# Side-chain changes in a minibinder against a BLUF domain protein

The target was a BLUF domain-containing protein from Erythrobacteraceae, possibly a single domain of it: MPISRLLYTSSARLEPGPQTIDKQLCRLAGEAALLNEEAGITGVLVYVEEQFIQVLEGESAVVEEVFERICCDFRHAQIKLIDLIPVRQRMFARWHMARLCEGADPESMLDDDLKNIRYLLGVNARAAVERMYETLISYEDIDS

The starting design was a 76-residue helical minibinder: MRRRLRREEIEEIIEALKELEDEELEELIEDFYEYFIENGYSIENLNNPDADEDAYEILKEARREAWRRLIRKRRQ

This is the structural model for those sequences.
């Protein structure tokens, strides 16, 4: 069954306030994770510098359907589709939606790593996705 | 009270969205969004499917048209 990887960026439209922003990110990511598990979608959501960067992996028609829901979600503005390619295997197979958010680990290099990912989007989409995976692996098991 | 004419008017506006250039469509979407925020709507209200404003439906359909264009360009 063909797998596609979709990469997009958007401006985040969230109500202001640091605690309010964190709650909204958790809710958005939690809603996505539930729907993505049912749809067989995997990936990672990055929030940095008031922008979203997201990878979605799954069956091509389903990925497009999920992306439509995102495009109709007013928390995303100025959506830019960076890449939509067939892939032979998933890179983010373990996560129905991993989350990497600016400010989540202030004692680490996380914020700097996320800013570098955002910068790479404008230069090399493949490198940006690989950096998202590397960053996620570095910080993923912290919940333990 | 809602008028039936709003439904017909909404449909005409939605049809007209398809004629906008990409930049015009994006500008329209941003203008509607800014209007709602300036008039006290929260993001939660705009994402609530029970929202009962005609402009909400127009904004949602404008974003769907923008989505269709993004996907169409990739298929080409």
């Amino acid at each position: 069954m063909p797998i596609s990887r979709l990469l997009y960026t958007s401006s985040a439209r969230l109500e202001p306030g640091p605690q309010t922003i964190d709650k909204q990110l958790c809710r958005l990511a939690g809603e996505a994770a539930l729907l993505n598990e049912e749809a067989g979608i995997t990936g990672v959501l990055v929030y940095v510098e008031e922008q979203f960067i997201q990878v979605l992996e799954g069956e091509s028609a389903v990925v497009e359907e999920v992306f439509e829901r995102i495009c109709c979600d007013f928390r995303h503005a100025q959506i830019k589709l960076i890449d939509l390619i067939p892939v032979r295997q998933r890179m983010f197979a373990r996560w129905h939606m991993a989350r990497l958010c600016e400010g989540a680990d202030p004692e680490s290099m996380l914020d700097d790593d996320l800013k570098n990912i955002r910068y790479l989007l404008g230069v090399n989409a493949r490198a940006a996705v690989e950096r998202m995976y590397e960053t996620l692996i570095s910080y993923e098991d912290i919940d333990s | 009270m809602r008028r039936r004419l709003r439904r017909e008017e909404i449909e005409e506006i939605i049809e007209a969205l398809k004629e906008l250039e990409d930049e015009e469509l994006e500008e329209l979407i941003e203008d509607f969004y800014e209007y709602f925020i300036e008039n006290g709507y929260s993001i939660e209200n705009l994402n609530n499917p029970d929202a009962d404003e005609d402009a909400y439906e127009i904004l949602k359909e404008a974003r769907r048209e923008a989505w269709r264009r993004l996907i169409r360009k990739r298929r080409q």

The site comprised a target helix bearing E64, F67, E68, C71 and C72, the following loop around F74, a strand around L81, and R13 on a separate loop. Binder helix 2 met target R13, helix 3 lay against both loops, and helix 4 ran from target F74 along the target helix to the strand.

All structures and outcomes here are computed predictions, plausible but untested by experiment. Each variant was made from the best design so far, called the parent, and compared with it. Changes always refer to binder residues.

1. W67T was predicted to be tolerated, scoring level with the parent. The tryptophan in helix 4 had packed against target F67, E68 and C71, and threonine reached the same residues, although binder N47 lost its packing on target F74. A large ring therefore seemed unnecessary for reaching this patch. The parent was kept.

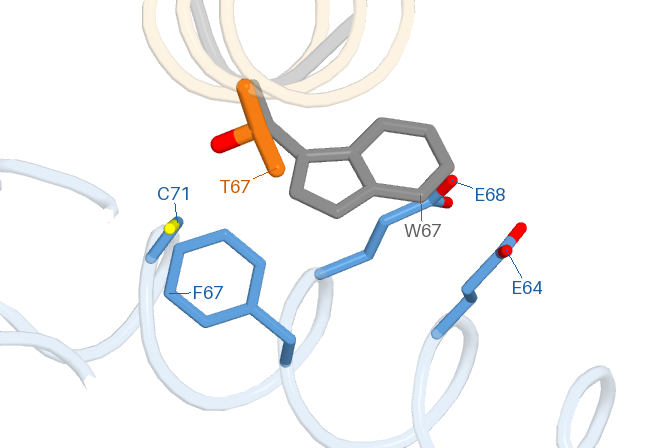
W67T, with the old side chain in gray, the new one in orange, and target E64, F67, E68 and C71 in blue. Throughout, dashed lines are the polar contacts of just the one model drawn; the description keeps to bonds found in a majority of the models.

2. E30R scored below the parent and was dropped. The glutamate in helix 2 had formed a salt bridge with target R13. The variant could not be placed reliably on the target, but replacing an attractive charge pair with two positive side chains was a likely cause.

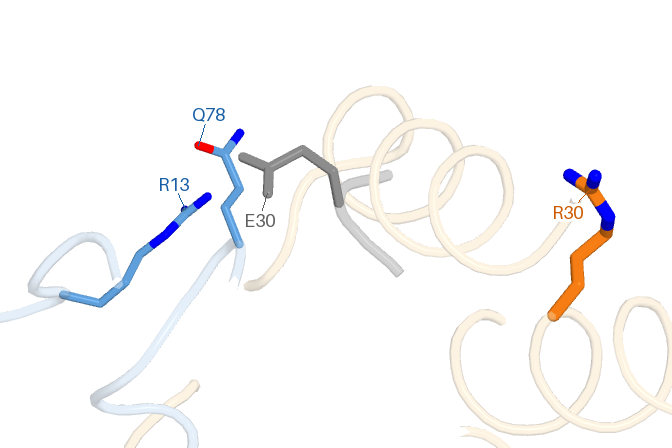
E30R laid onto the parent's pose, beside target R13 and Q78.

3. R64D underperformed in silico and was not kept. In helix 4, the arginine had paired with target E68 and rested against target C72. No dependable pose emerged with aspartate, which is much shorter and would be expected to repel the target glutamate.

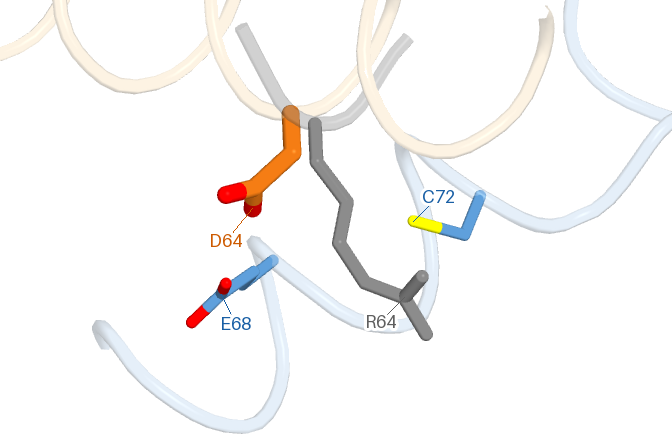
R64D with target E68 and C72.

4. Y33K was predicted to be damaging, so the parent stood. The tyrosine in helix 2 had packed against target R13, while the variant's placement was uncertain. Aromatic rings make good partners for arginine, and lysine probably took away that flat surface while adding a like charge.

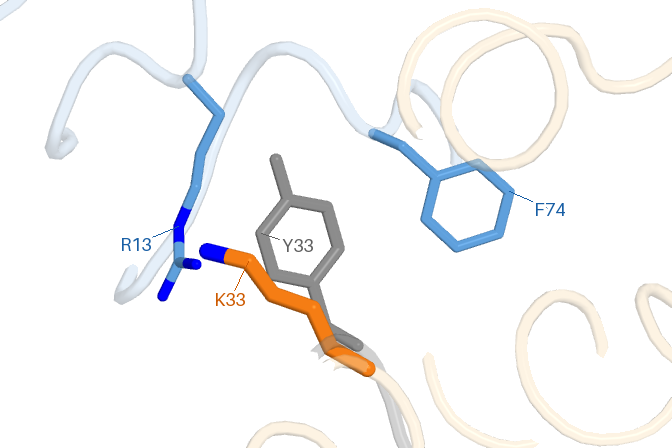
Y33K superimposed on the parent's pose, near target R13 and F74.

5. N47F scored below the parent and was discarded. The asparagine in helix 3 had hydrogen-bonded to target D73 and the backbone of target F74, besides packing on the latter. The variant had no well-defined pose. Phenylalanine cannot make those bonds, which suggested that this edge of the loop preferred a small polar partner.

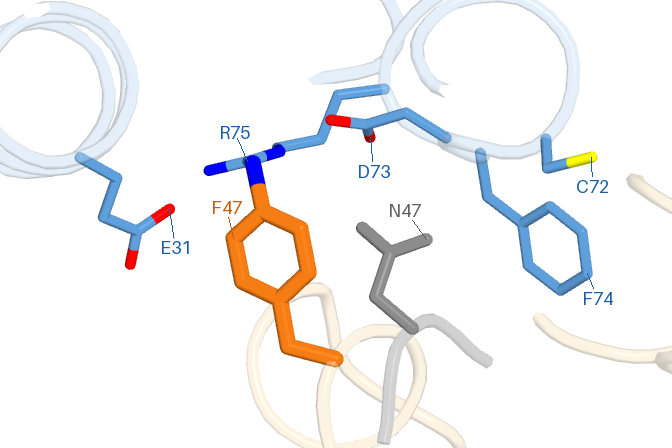
N47F beside target C72, D73, F74 and R75.

6. S42A, R63S and R64Q together underperformed in silico and were not carried forward. Binder S42, in a loop, had only grazed target E15. Binder R63 had hydrogen-bonded to the backbone of target C71, D73 and H76, and binder R64 had paired with target E68. Losing the helix 4 arginines was a plausible cause, but the pose was unreliable and the effects could not be separated.

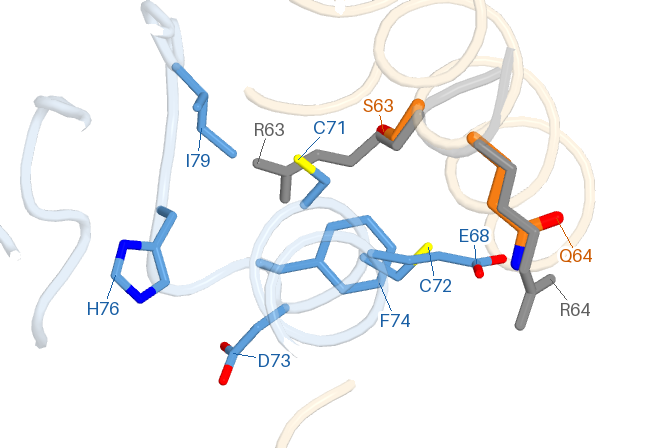
R63S and R64Q laid onto the parent's pose, with target E68, C71, C72, D73, F74 and H76.

7. R74I scored above the parent and replaced it. Near the end of helix 4, the arginine had hydrogen-bonded to the backbone of target L81 and I82 and packed on L81. Isoleucine gave up those bonds and lay against target L81, D83 and L84, while binder Y56 lost contact with target F74. The strand apparently favored compact nonpolar packing over bonds from a flexible, charged side chain.

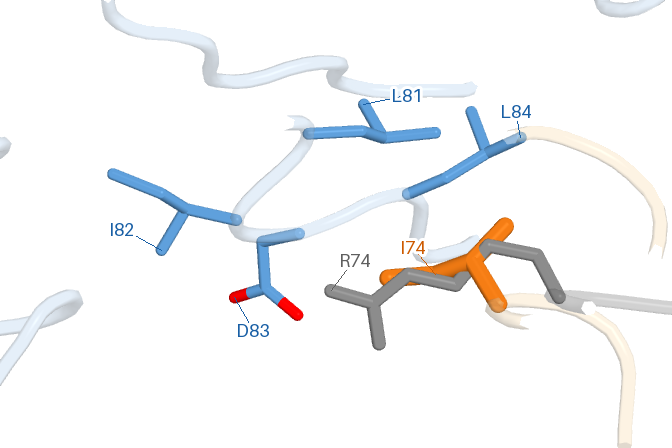
R74I against target L81, I82, D83 and L84.

8. E26Y, L46Y and N47Y were predicted to be severely damaging as a set and were rejected. Binder E26 in helix 2 had scarcely reached target Q78. In helix 3, L46 had packed on target F74, and N47 had bonded to target D73 and the F74 backbone. No reliable pose remained, perhaps because adjacent tyrosines crowded the loop and disrupted its hydrogen bonds.

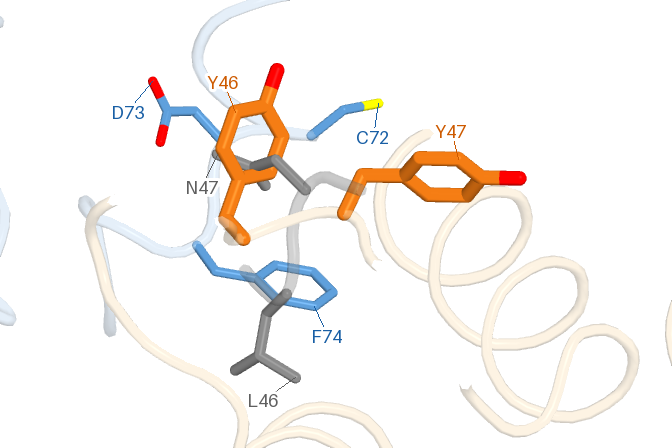
N47Y and L46Y near target C72, D73 and F74.

9. W67F outperformed the parent in silico and was carried forward alongside R74I. Like tryptophan, phenylalanine packed on target F67, E68 and C71, while binder I71 lost its contact with target F67. The smaller ring may have fitted the helix surface more neatly, but the contacts alone did not explain the gain.

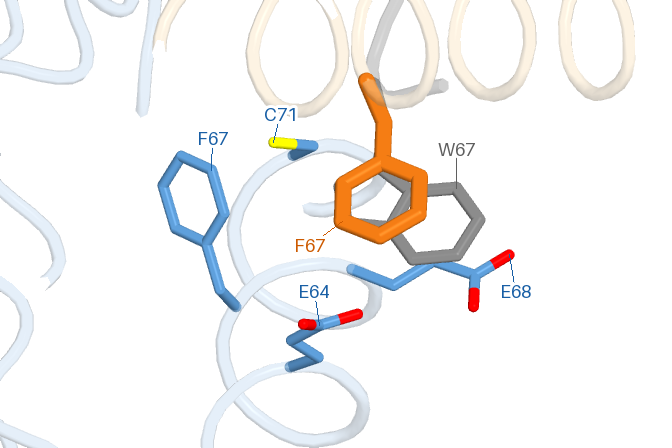
W67F facing target E64, F67, E68 and C71.

10. E30Q, I43Y and L70E scored far below the parent and were dropped. Glutamine lost the salt bridge and only brushed target R13 and Q78. Tyrosine in helix 3 kept target R13 and R75 but exchanged target F74 for L14. In helix 4, glutamate replaced leucine's packing on target F67, I79 and L81 with a hydrogen bond to the L81 backbone. New contacts elsewhere, including a salt bridge from binder E44 to target R27, did not compensate. Both the lost charge pair and a charge on a nonpolar patch may have contributed.

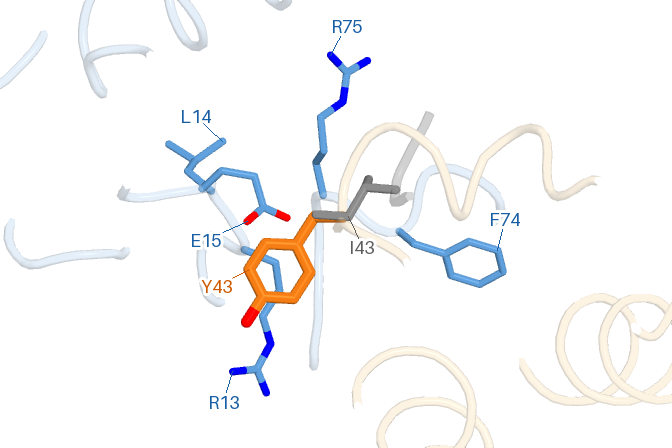
I43Y among target R13, L14, E15, F74 and R75.

11. E26L, E30Y and I43V underperformed heavily in silico, leaving the parent in place. Binder E26 had been marginal to the interface, but E30 had paired with target R13, and I43 had packed on target R13, F74 and R75. The new contacts could not be trusted. Tyrosine lacks the negative charge and valine has less reach, so either could have loosened the hold on the loops.

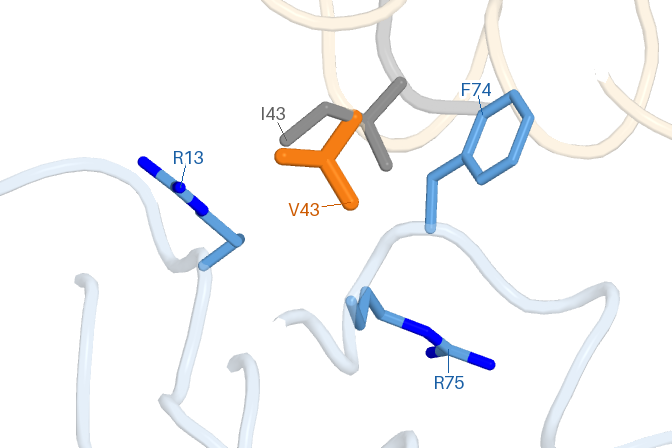
I43V with target R13, F74 and R75.

12. L46V, L59I and I71Y scored far below the parent and were set aside. The leucines, in helices 3 and 4, had both touched target F74, and binder I71 had rested on target E64. The variant found no convincing placement. Branching close to the backbone may have spoiled the fit around target F74, or the tyrosine may have been too bulky.

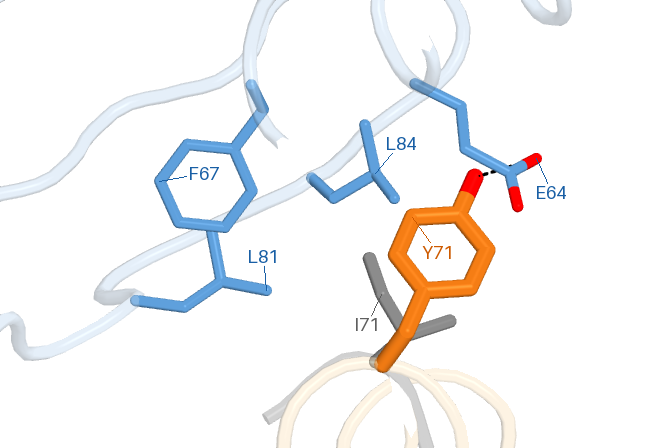
I71Y near target E64, F67, L81 and L84.

13. L46M, E53D and L70M were predicted to be advantageous, and this variant became the parent. Binder M46 still packed on target F74, and loop position 53 made no lasting contact before or after. Binder M70 kept target F67, I79 and L81 and added K80. Elsewhere, binder K60 gained packing on target F74, as did binder R64 on target C72. Flexible, nonpolar methionine may have followed these surfaces more closely, although no single change could be credited.

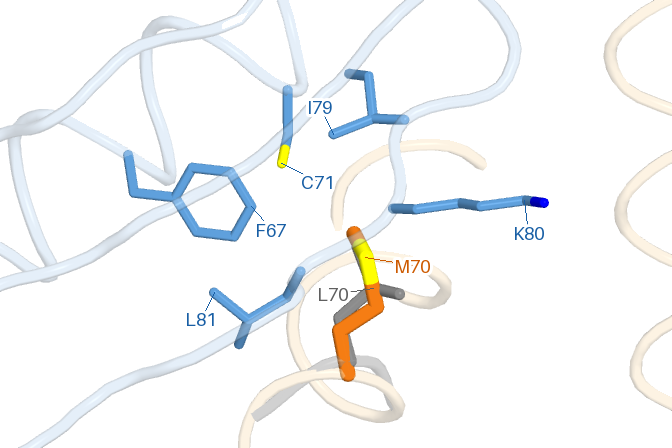
L70M beside target F67, C71, I79, K80 and L81.

14. R63N scored about the same as the parent and was not adopted. The arginine's hydrogen bonds to the backbone of target C71, D73 and H76 disappeared, along with its packing on target F74. Asparagine simply lay against target C71 and C72, and the packing just gained by binder K60 and R64 was lost. The arginine's network evidently mattered less to the prediction than its appearance suggested.

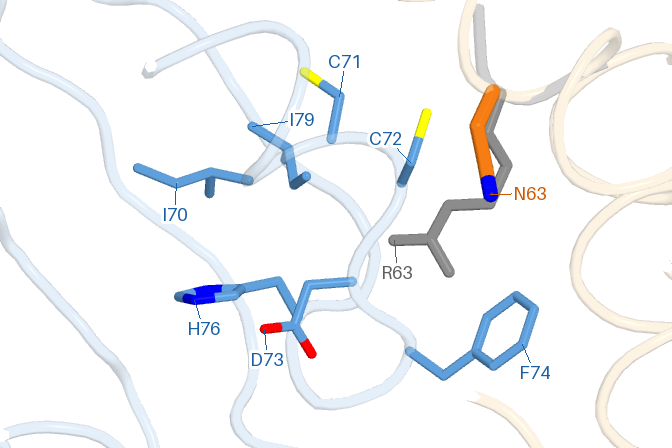
R63N with target C71, C72, D73, F74 and H76.

15. L17I was predicted to be tolerated, with no clear advantage, and the parent was retained. Neither side chain at this helix 1 position made sustained contact with the target. A salt bridge appeared between binder E44 and target R27, but it brought no evident benefit.

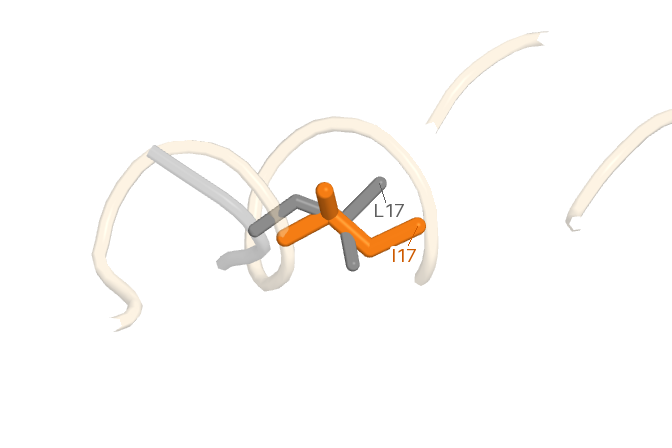
L17I, with no target residue close enough to be drawn.

16. E26Y, N47Y and R64N were predicted to be strongly damaging and were discarded. Binder position 26 lost its faint touch on target Q78. Binder Y47 packed on target F74 without asparagine's hydrogen bonds, and N64 only skimmed target E68 and C72, losing the salt bridge. Some neighboring packing also shifted. The loss of polar contacts was the likeliest explanation, in keeping with the single changes N47F and R64D.

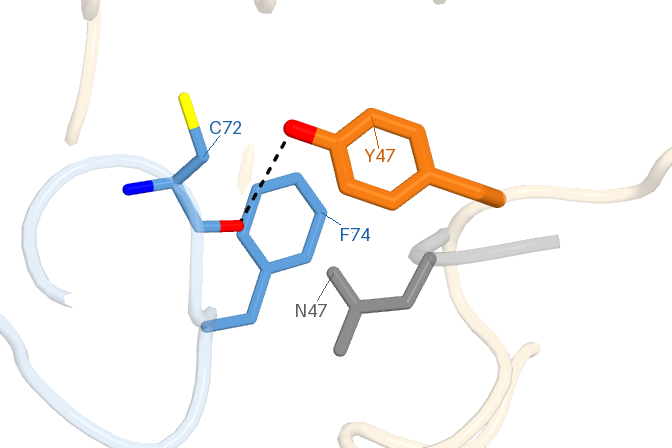
N47Y near target C72 and F74, with the parent laid onto the variant's pose.

17. L28A, D31G and Y33F outperformed the parent in silico, and all were carried forward. All lay in helix 2, where positions 28 and 31 had no stable target contact in either design. Phenylalanine preserved tyrosine's packing on target R13 and also reached target F74, while binder F67 gained contact with target E64. A ring without the hydroxyl may have suited this spot better, but the other changes could have contributed by adjusting the helix.

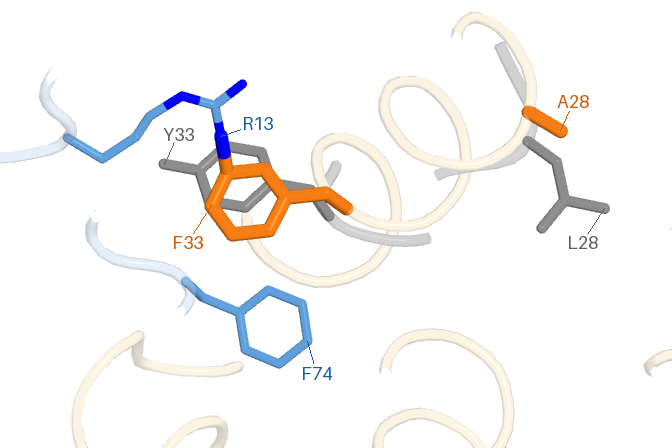
Y33F and L28A, shown with target R13 and F74.

18. E30R, I43T and R75Y scored far below the parent and were not kept. Binder R30 lost the salt bridge to target R13 and hardly reached target Q78. Threonine still packed on target R13 and F74 and bonded to the R13 backbone, but lost target R75. At the end of helix 4, tyrosine replaced a salt bridge to target E64 with a hydrogen bond, and binder I74 lost target D83. The missing charge pairs probably contributed, since E30R had also underperformed alone.

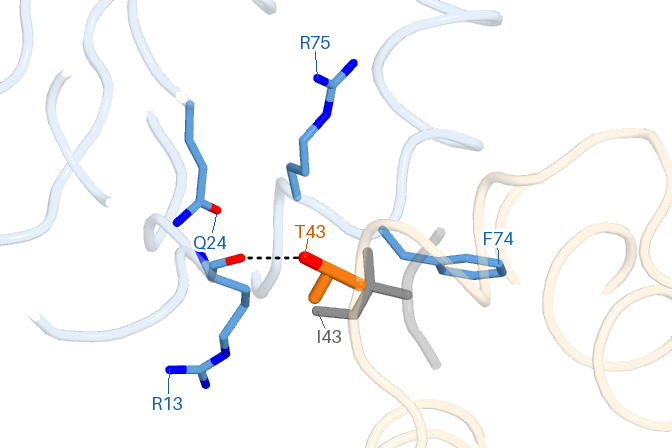
I43T among target R13, Q24, F74 and R75.

The best design overall was variant 17, which scored far above the start and had a confidently predicted interface. It carried L28A, D31G, Y33F, L46M, E53D, W67F, L70M and R74I.

Its sequence was: MRRRLRREEIEEIIEALKELEDEELEEAIEGFFEYFIENGYSIENMNNPDADDDAYEILKEARREAFRRMIRKIRQ

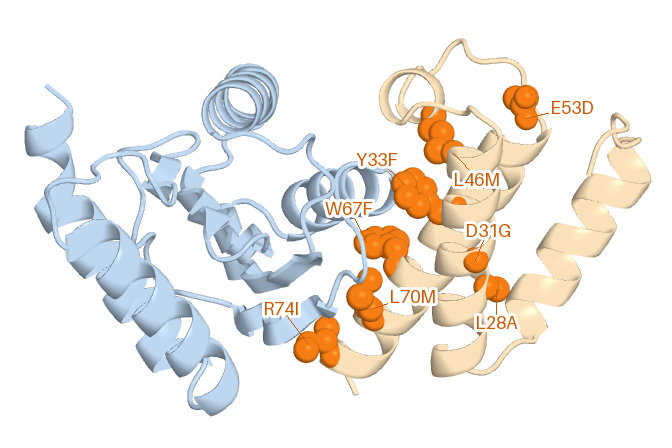
The final complex, with the target in pale blue, the binder in pale orange and the side chains that differ from the start as orange spheres.

Against this target, the predictions favored nonpolar packing supported by well-placed polar contacts. Target F74 was surrounded by binder F33, I43, M46, L59 and K60, with N47 hydrogen-bonding to the same loop. Along helix 4, they favored phenylalanine at binder position 67 against the target helix and isoleucine at 74 against the strand, the only gains traced to single changes. Methionine at 46 and 70 and phenylalanine at 33 were favored within combinations. The preferred charges complemented the target's: binder E30 with target R13, binder R64 with target E68 and, on weaker evidence, binder R75 with target E64, which binder I71 also touched.

The predictions argued against reversing the charge at binder position 30 or 64, replacing the ring at 33 with lysine, or putting an aromatic side chain at 47. Replacements for I43, valine or tyrosine at 46, isoleucine at 59, glutamate at 70 and tyrosine at 71 appeared only in unfavorable combinations, so they called for caution without being individually ruled out. Position 63 was more permissive than its hydrogen bonds implied, accepting asparagine with little predicted change.